User: How can a binder hold a helical surface where an exposed tryptophan and a valine lie among charged and small polar side chains? It must cover the greasy parts while giving the polar groups partners in place of water. The target is the archaeal UPF0147 protein NCAV_0890.

Target sequence: MVISLASRRQQEKQEKERENKEKILKAVSILMSVADNTMTPKQVRQSIKDIINNLKDEKIDAGVRAANAISMLDELTQSPNVPSHMRVTLWQVVSVLESIRT

Starting minibinder, 93 residues: SEEEIDLIRAIKMIGRITTLARLMVAENGLEEEITEEQIEEIVDELMERLVNRFGALSEENVEILREIIREELRKPGLNYEVVLEPIDILLPN

Predicted structure:
């Protein structure tokens, strides 16, 4: 009984961490596609690379990385340099990151 | 508070959805007045998705969000069928 409860709690922690990692990888994948697009303005591309670097920093908790990335994405999507279709894509990344459970 | 943060996130998401919907109407569709019946259908669907994404809210905050959505949907520049697509794009099931 006691061992079963501790084992279940550990499994739930590992599953949450796995799900969060998968969501971060999805967000990074979408952002890399935007950064690799030759039509992406240089300043926007650099901001996206900074966001990707933040998301990849495994020294920091996934929830904190997500919160920081969302803040940077919110600021970026307000920039007049971001085309409308790219803004939609960046909002989809925000949606993925907002689904991360901490 | 945690509920206040969730409320702010929900309000921002409503703004993104309605902004995207207006862009799509400007690009692809004719503006069309959304009926009050259609408004309530959209409100019900959007609230379900917001609660699923951001967590349960007090009855007071739920009603605040519902009224915000109604007010946005009554503004010009929208089309009923177009509004449903941004909801699926930004708040998928």

Expert: All structures and binding changes here are computed predictions, not measurements. The starting binder meets the target through helix 1, helix 4, and the end of helix 2 with its following loop. Each variant carries replacements in the binder and is compared with the incumbent, the best design so far.

User: Would Arg53Glu help or hurt the interaction?

Expert: Hurt, the predictions say. On helix 2, Arg53 hydrogen-bonds to target Ser95 and rests against Ser99. With glutamate, no reliable binding arrangement emerges, perhaps because the target's nearby Glu98 repels it.

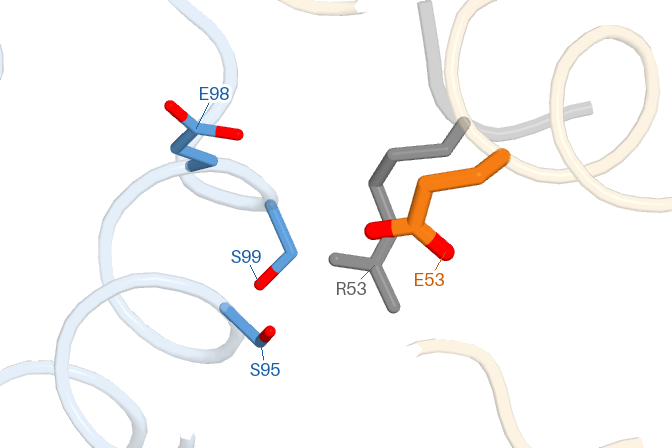
Arg53Glu, with the old side chain gray, the new one orange, and target Ser95, Glu98 and Ser99 blue. Here and below, any dashes link polar atoms that lie close in one sampled model; the description keeps to bonds found in a majority of the models.

User: Rate Met13Leu + Leu90Arg as positive, negative or null for affinity.

Expert: Negative, as modelled. Met13 on helix 1 only grazes target Glu98, while Leu90 on helix 4 lies against target Trp91 and Gln92. The variant's placement is uncertain. A charge may suit that spot poorly, but either replacement could be responsible.

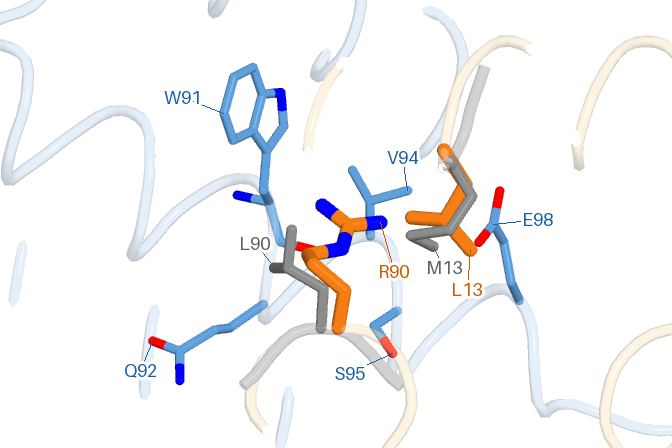
Met13Leu + Leu90Arg, overlaid on the earlier pose, near target Trp91, Gln92 and Glu98.

User: Summarise the binding consequence of Arg16Tyr.

Expert: Reduced predicted binding. From helix 1, Arg16 forms salt bridges with target Asp74 and Glu98 and leans on Trp91. Neutral tyrosine cannot supply that charge pairing, which may be why no dependable complex appears.

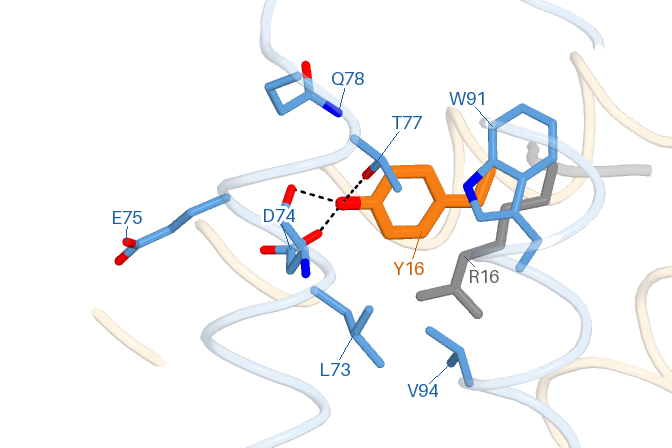
Arg16Tyr beside target Asp74 and Trp91.

User: Would Arg53His help or hurt?

Expert: Help, by a large predicted margin, making this the incumbent. Histidine keeps the hydrogen bond to target Ser95's backbone and nestles against Ser95 and Ser99. Elsewhere, binder Asp6 gains a salt bridge to target Arg101, binder Arg9 meets target Glu98, and binder Ile89's backbone bonds to target Gln92. The compact ring may let the whole binder seat better.

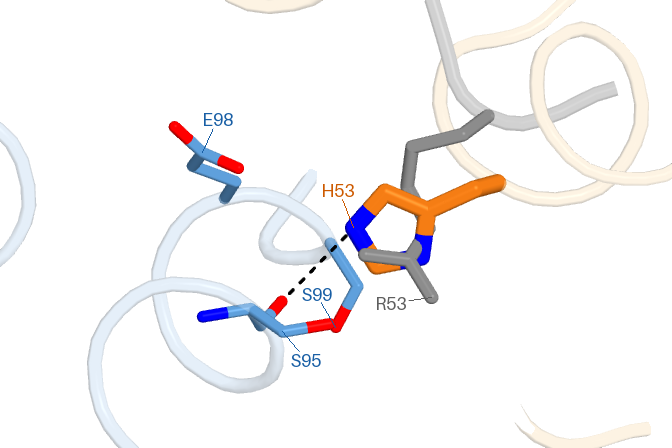
Arg53His beside target Ser95, Glu98 and Ser99.

User: How does His53Tyr + Leu91Tyr rate for affinity?

Expert: Strongly negative, by prediction. His53 fits against the target serines, while the binder's loop residue Leu91 hardly reaches target Ser95. The variant has no trustworthy pose. Tyrosine may crowd position 53, though neither replacement is tested alone.

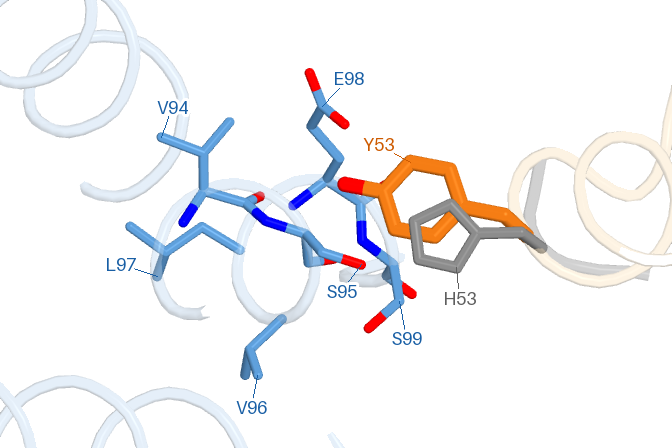
His53Tyr, overlaid on the earlier pose, near target Ser95 and Ser99.

User: Summarise what Phe54Tyr + Gly55Glu does to binding.

Expert: Greatly enhanced binding is predicted, and both loop replacements carry forward. Tyrosine keeps phenylalanine's packing against target Glu98 and adds a hydrogen bond to it. Where glycine has no lasting contact, Glu55 lies along target Arg101 and forms a salt bridge, while binder Asp6 loses its own. Either replacement, or both, could drive the gain.

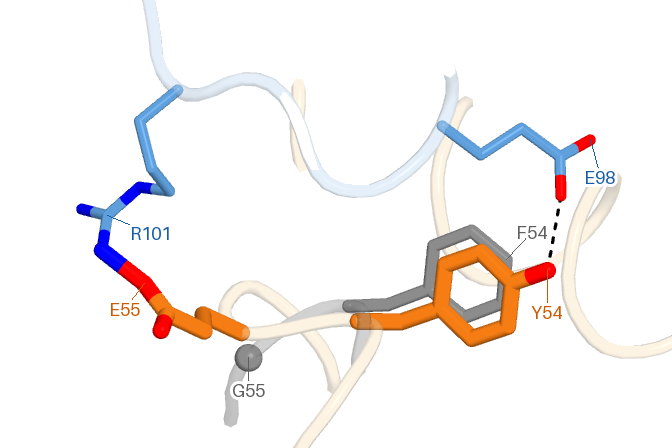
Phe54Tyr + Gly55Glu with target Glu98 and Arg101.

User: Would Leu90Phe + Leu91Ser help or hurt?

Expert: It is expected to hurt badly. Leu90 sits against target Trp91 and Gln92, its backbone bonded to Ser95, whereas binder Leu91 is peripheral. No convincing complex forms. The rigid phenyl ring may fit poorly, although serine could contribute.

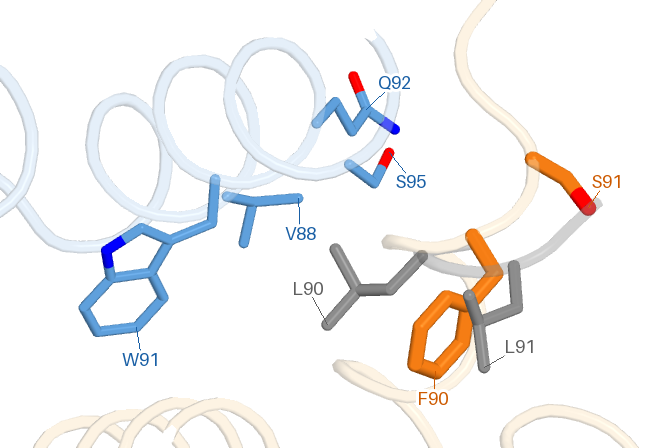
Leu90Phe + Leu91Ser near target Trp91, Gln92 and Ser95.

User: Rate Leu20Pro for affinity.

Expert: Strongly negative, as computed. Leu20 covers target Val88, and the proline variant cannot be placed reliably. Proline lacks the backbone hydrogen a helix needs, so it probably distorts helix 1 besides shrinking a hydrophobic contact.

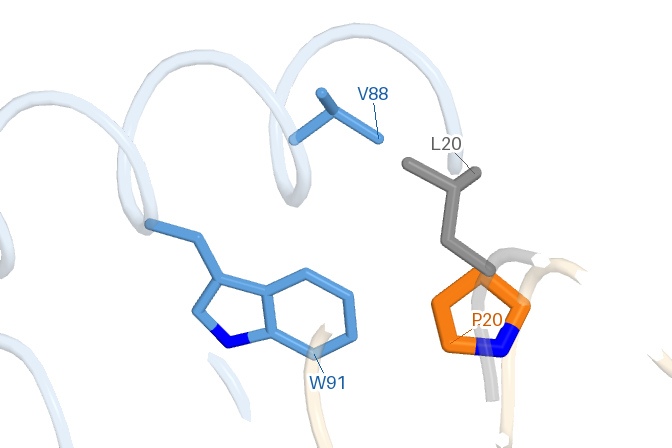
Leu20Pro, overlaid on the earlier pose, near target Val88 and Trp91.

User: What is the binding consequence of Arg9Lys + Met13Gln?

Expert: Sharply reduced predicted binding. In the incumbent's helix 1, Arg9 rests on target Glu98 and Met13 now meets target Ser95. The variant has no settled pose. Keeping the positive charge is evidently insufficient in this pair; arginine's shape or methionine's nonpolar character may matter.

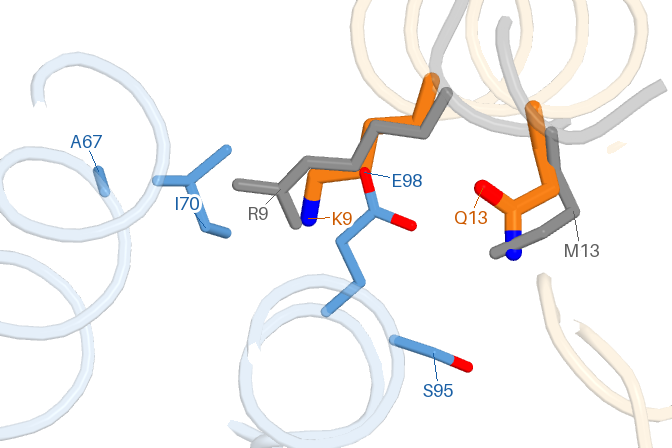
Arg9Lys + Met13Gln near target Ile70, Ser95 and Glu98.

User: Does Ile89Thr + Leu90Val help or hurt?

Expert: It hurts, as modelled. Threonine preserves isoleucine's contacts with target Gln92. Valine keeps the backbone bond to target Ser95 but loses leucine's packing against Trp91 and Gln92, suggesting it is too short. Binder Leu20 also takes over from binder Thr19 against the tryptophan.

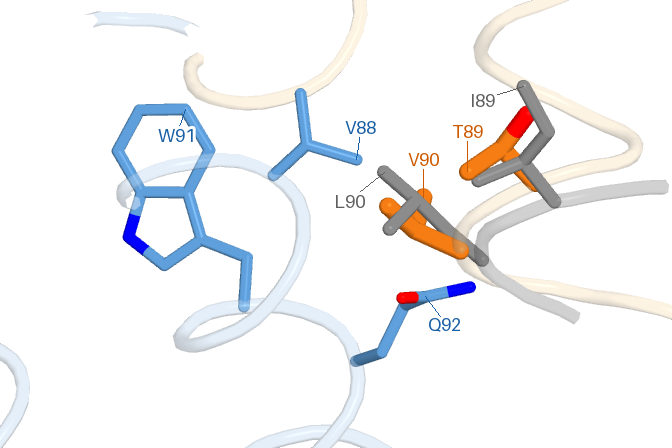
Ile89Thr + Leu90Val near target Val88, Trp91 and Gln92.

User: Is Asp6Asn + His53Arg positive, negative or null?

Expert: Strongly negative, in the prediction. Position 6 has no stable contact either way, and arginine bonds to target Ser95 as histidine now does. The losses lie elsewhere: binder Glu55's salt bridge to target Arg101, and binder Ile89's backbone bond to target Gln92.

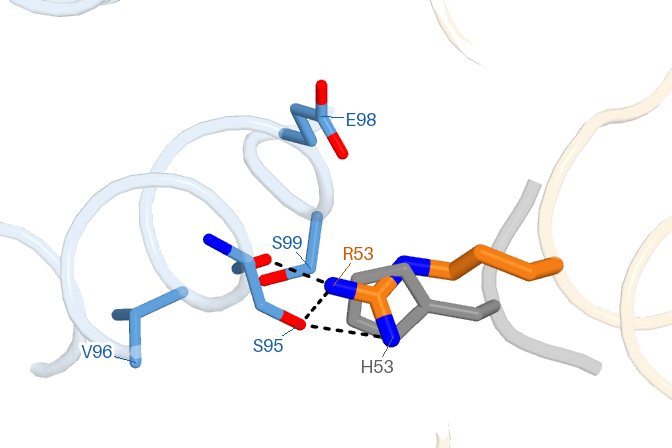
His53Arg near target Ser95, Val96 and Ser99.

User: Summarise the effect of Leu90Ser.

Expert: Much weaker binding is expected. Leucine's fit against target Trp91 and Gln92 gives way to an uncertain pose. Small, polar serine presumably leaves that side of the tryptophan uncovered.

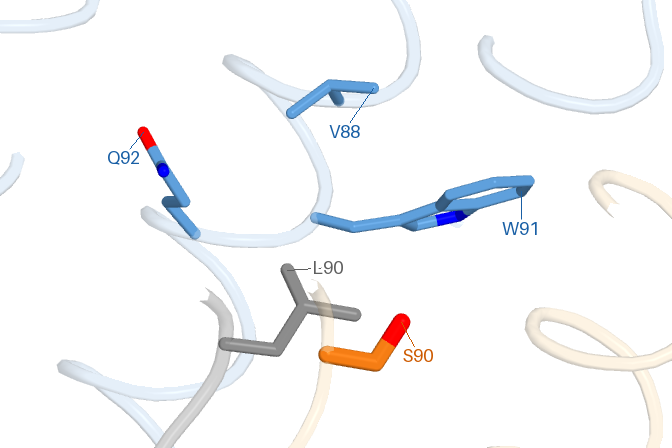
Leu90Ser near target Val88, Trp91 and Gln92.

User: Would His53Arg alone help or hurt?

Expert: Hurt, by prediction. Arginine retains the hydrogen bonds to target Ser95 and touches Ser99, but target Gln92 loses its bond from binder Ile89's backbone and its packing with binder Leu90. This supports the inference that position 53 influences how helix 4 sits.

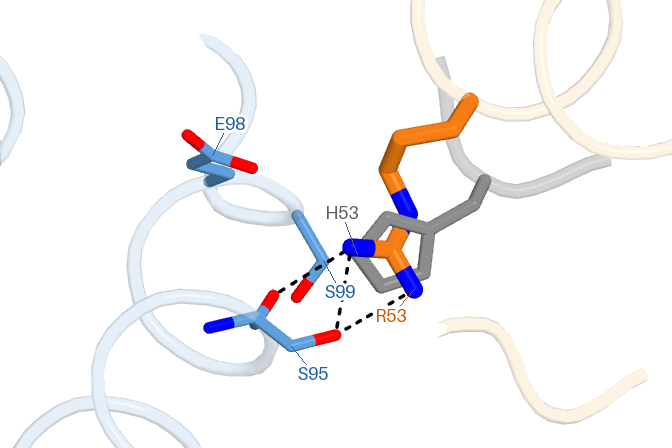
His53Arg beside target Ser95, Glu98 and Ser99.

User: Rate Leu90Asn for affinity.

Expert: Strongly negative, as modelled, with no credible bound arrangement. Asparagine is close to leucine in size but polar, so the contact with target Trp91 and Gln92 seems to need hydrophobic character as well as reach.

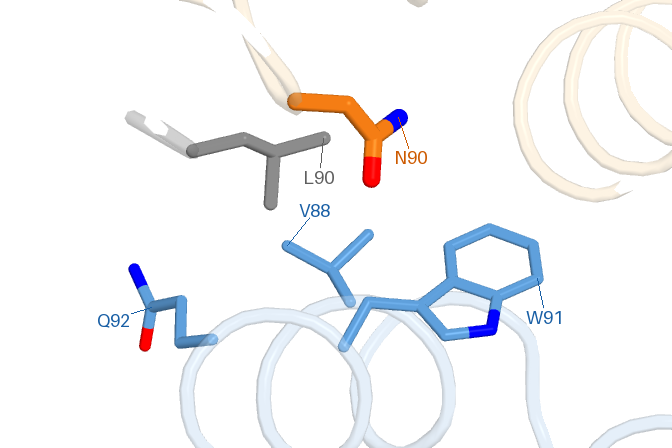
Leu90Asn near target Val88, Trp91 and Gln92.

User: Summarise the consequence of Glu55Ser + Ile89His.

Expert: Reduced predicted binding. Serine gives up glutamate's packing and salt bridge with target Arg101. Histidine merely brushes target Gln92, losing isoleucine's packing and backbone bond. Either loss could account for the decline.

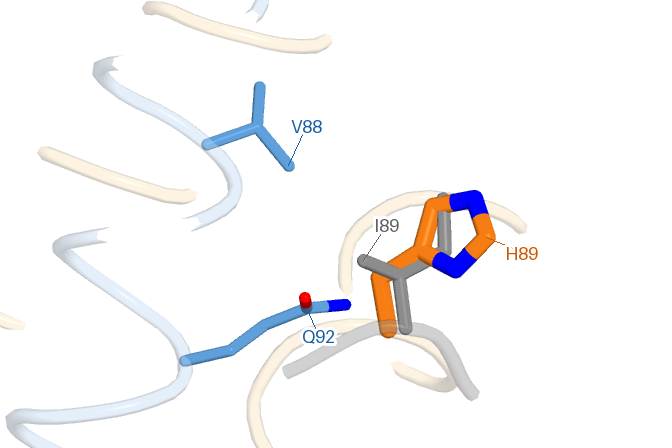
Ile89His near target Val88 and Gln92.

User: Would Glu2Gln + Leu23Glu help or hurt?

Expert: Help, according to the predictions, and this becomes the incumbent. Both sit on helix 1. Position 2 hydrogen-bonds to target Thr102 either way. Leu23 scarcely reaches target Ser84, whereas Glu23 forms a salt bridge with target Arg87, a plausible but unisolated cause. Binder Asn52 gains a backbone bond to target Arg101, and binder Glu55 trades its salt bridge for a bond to target Thr102's backbone.

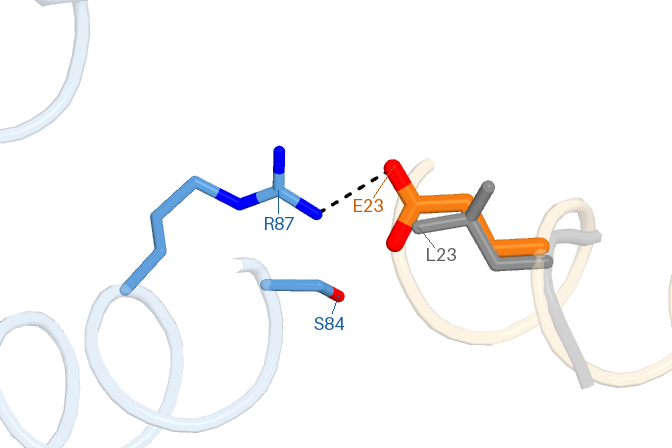
Leu23Glu near target Ser84 and Arg87.

User: Which design ranks best overall?

Expert: The one carrying Glu2Gln + Leu23Glu + Arg53His + Phe54Tyr + Gly55Glu. It is predicted to bind far better than the start, with a confidently modelled interface.

Its sequence: SQEEIDLIRAIKMIGRITTLAREMVAENGLEEEITEEQIEEIVDELMERLVNHYEALSEENVEILREIIREELRKPGLNYEVVLEPIDILLPN

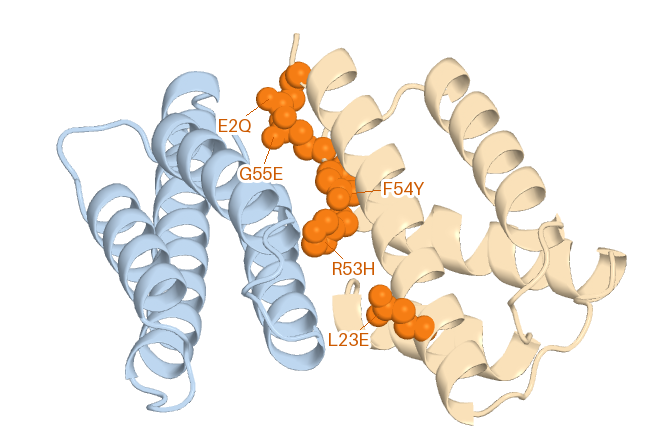
The whole final complex, with the target pale blue, the binder pale orange, and side chains that differ from the start as orange spheres.

User: What does this target want from a binder?

Expert: The predictions favor nonpolar cover for target Trp91 and Val88, supplied by binder Leu90 and Leu20, with Thr19 alongside. Around that patch they favor complementary charges: binder Lys12 and Arg16 facing target Asp74, Arg16 also reaching target Glu98, and binder Glu23 facing target Arg87.

Against target Ser95 and Ser99, they prefer histidine at binder position 53 to arginine or glutamate. The adjoining loop does well with Tyr54 bonding to target Glu98 and Glu55 beside target Arg101. Binder Arg9, Met13 and Ile89 look worth keeping, though their support, like that for Glu23 and the loop, comes from paired replacements.

The predictions disfavor polar side chains at position 90, proline in helix 1 at position 20, and trading Arg16 for a neutral ring. Even the variants with valine or phenylalanine at position 90 fare worse, suggesting that shape matters there alongside hydrophobicity.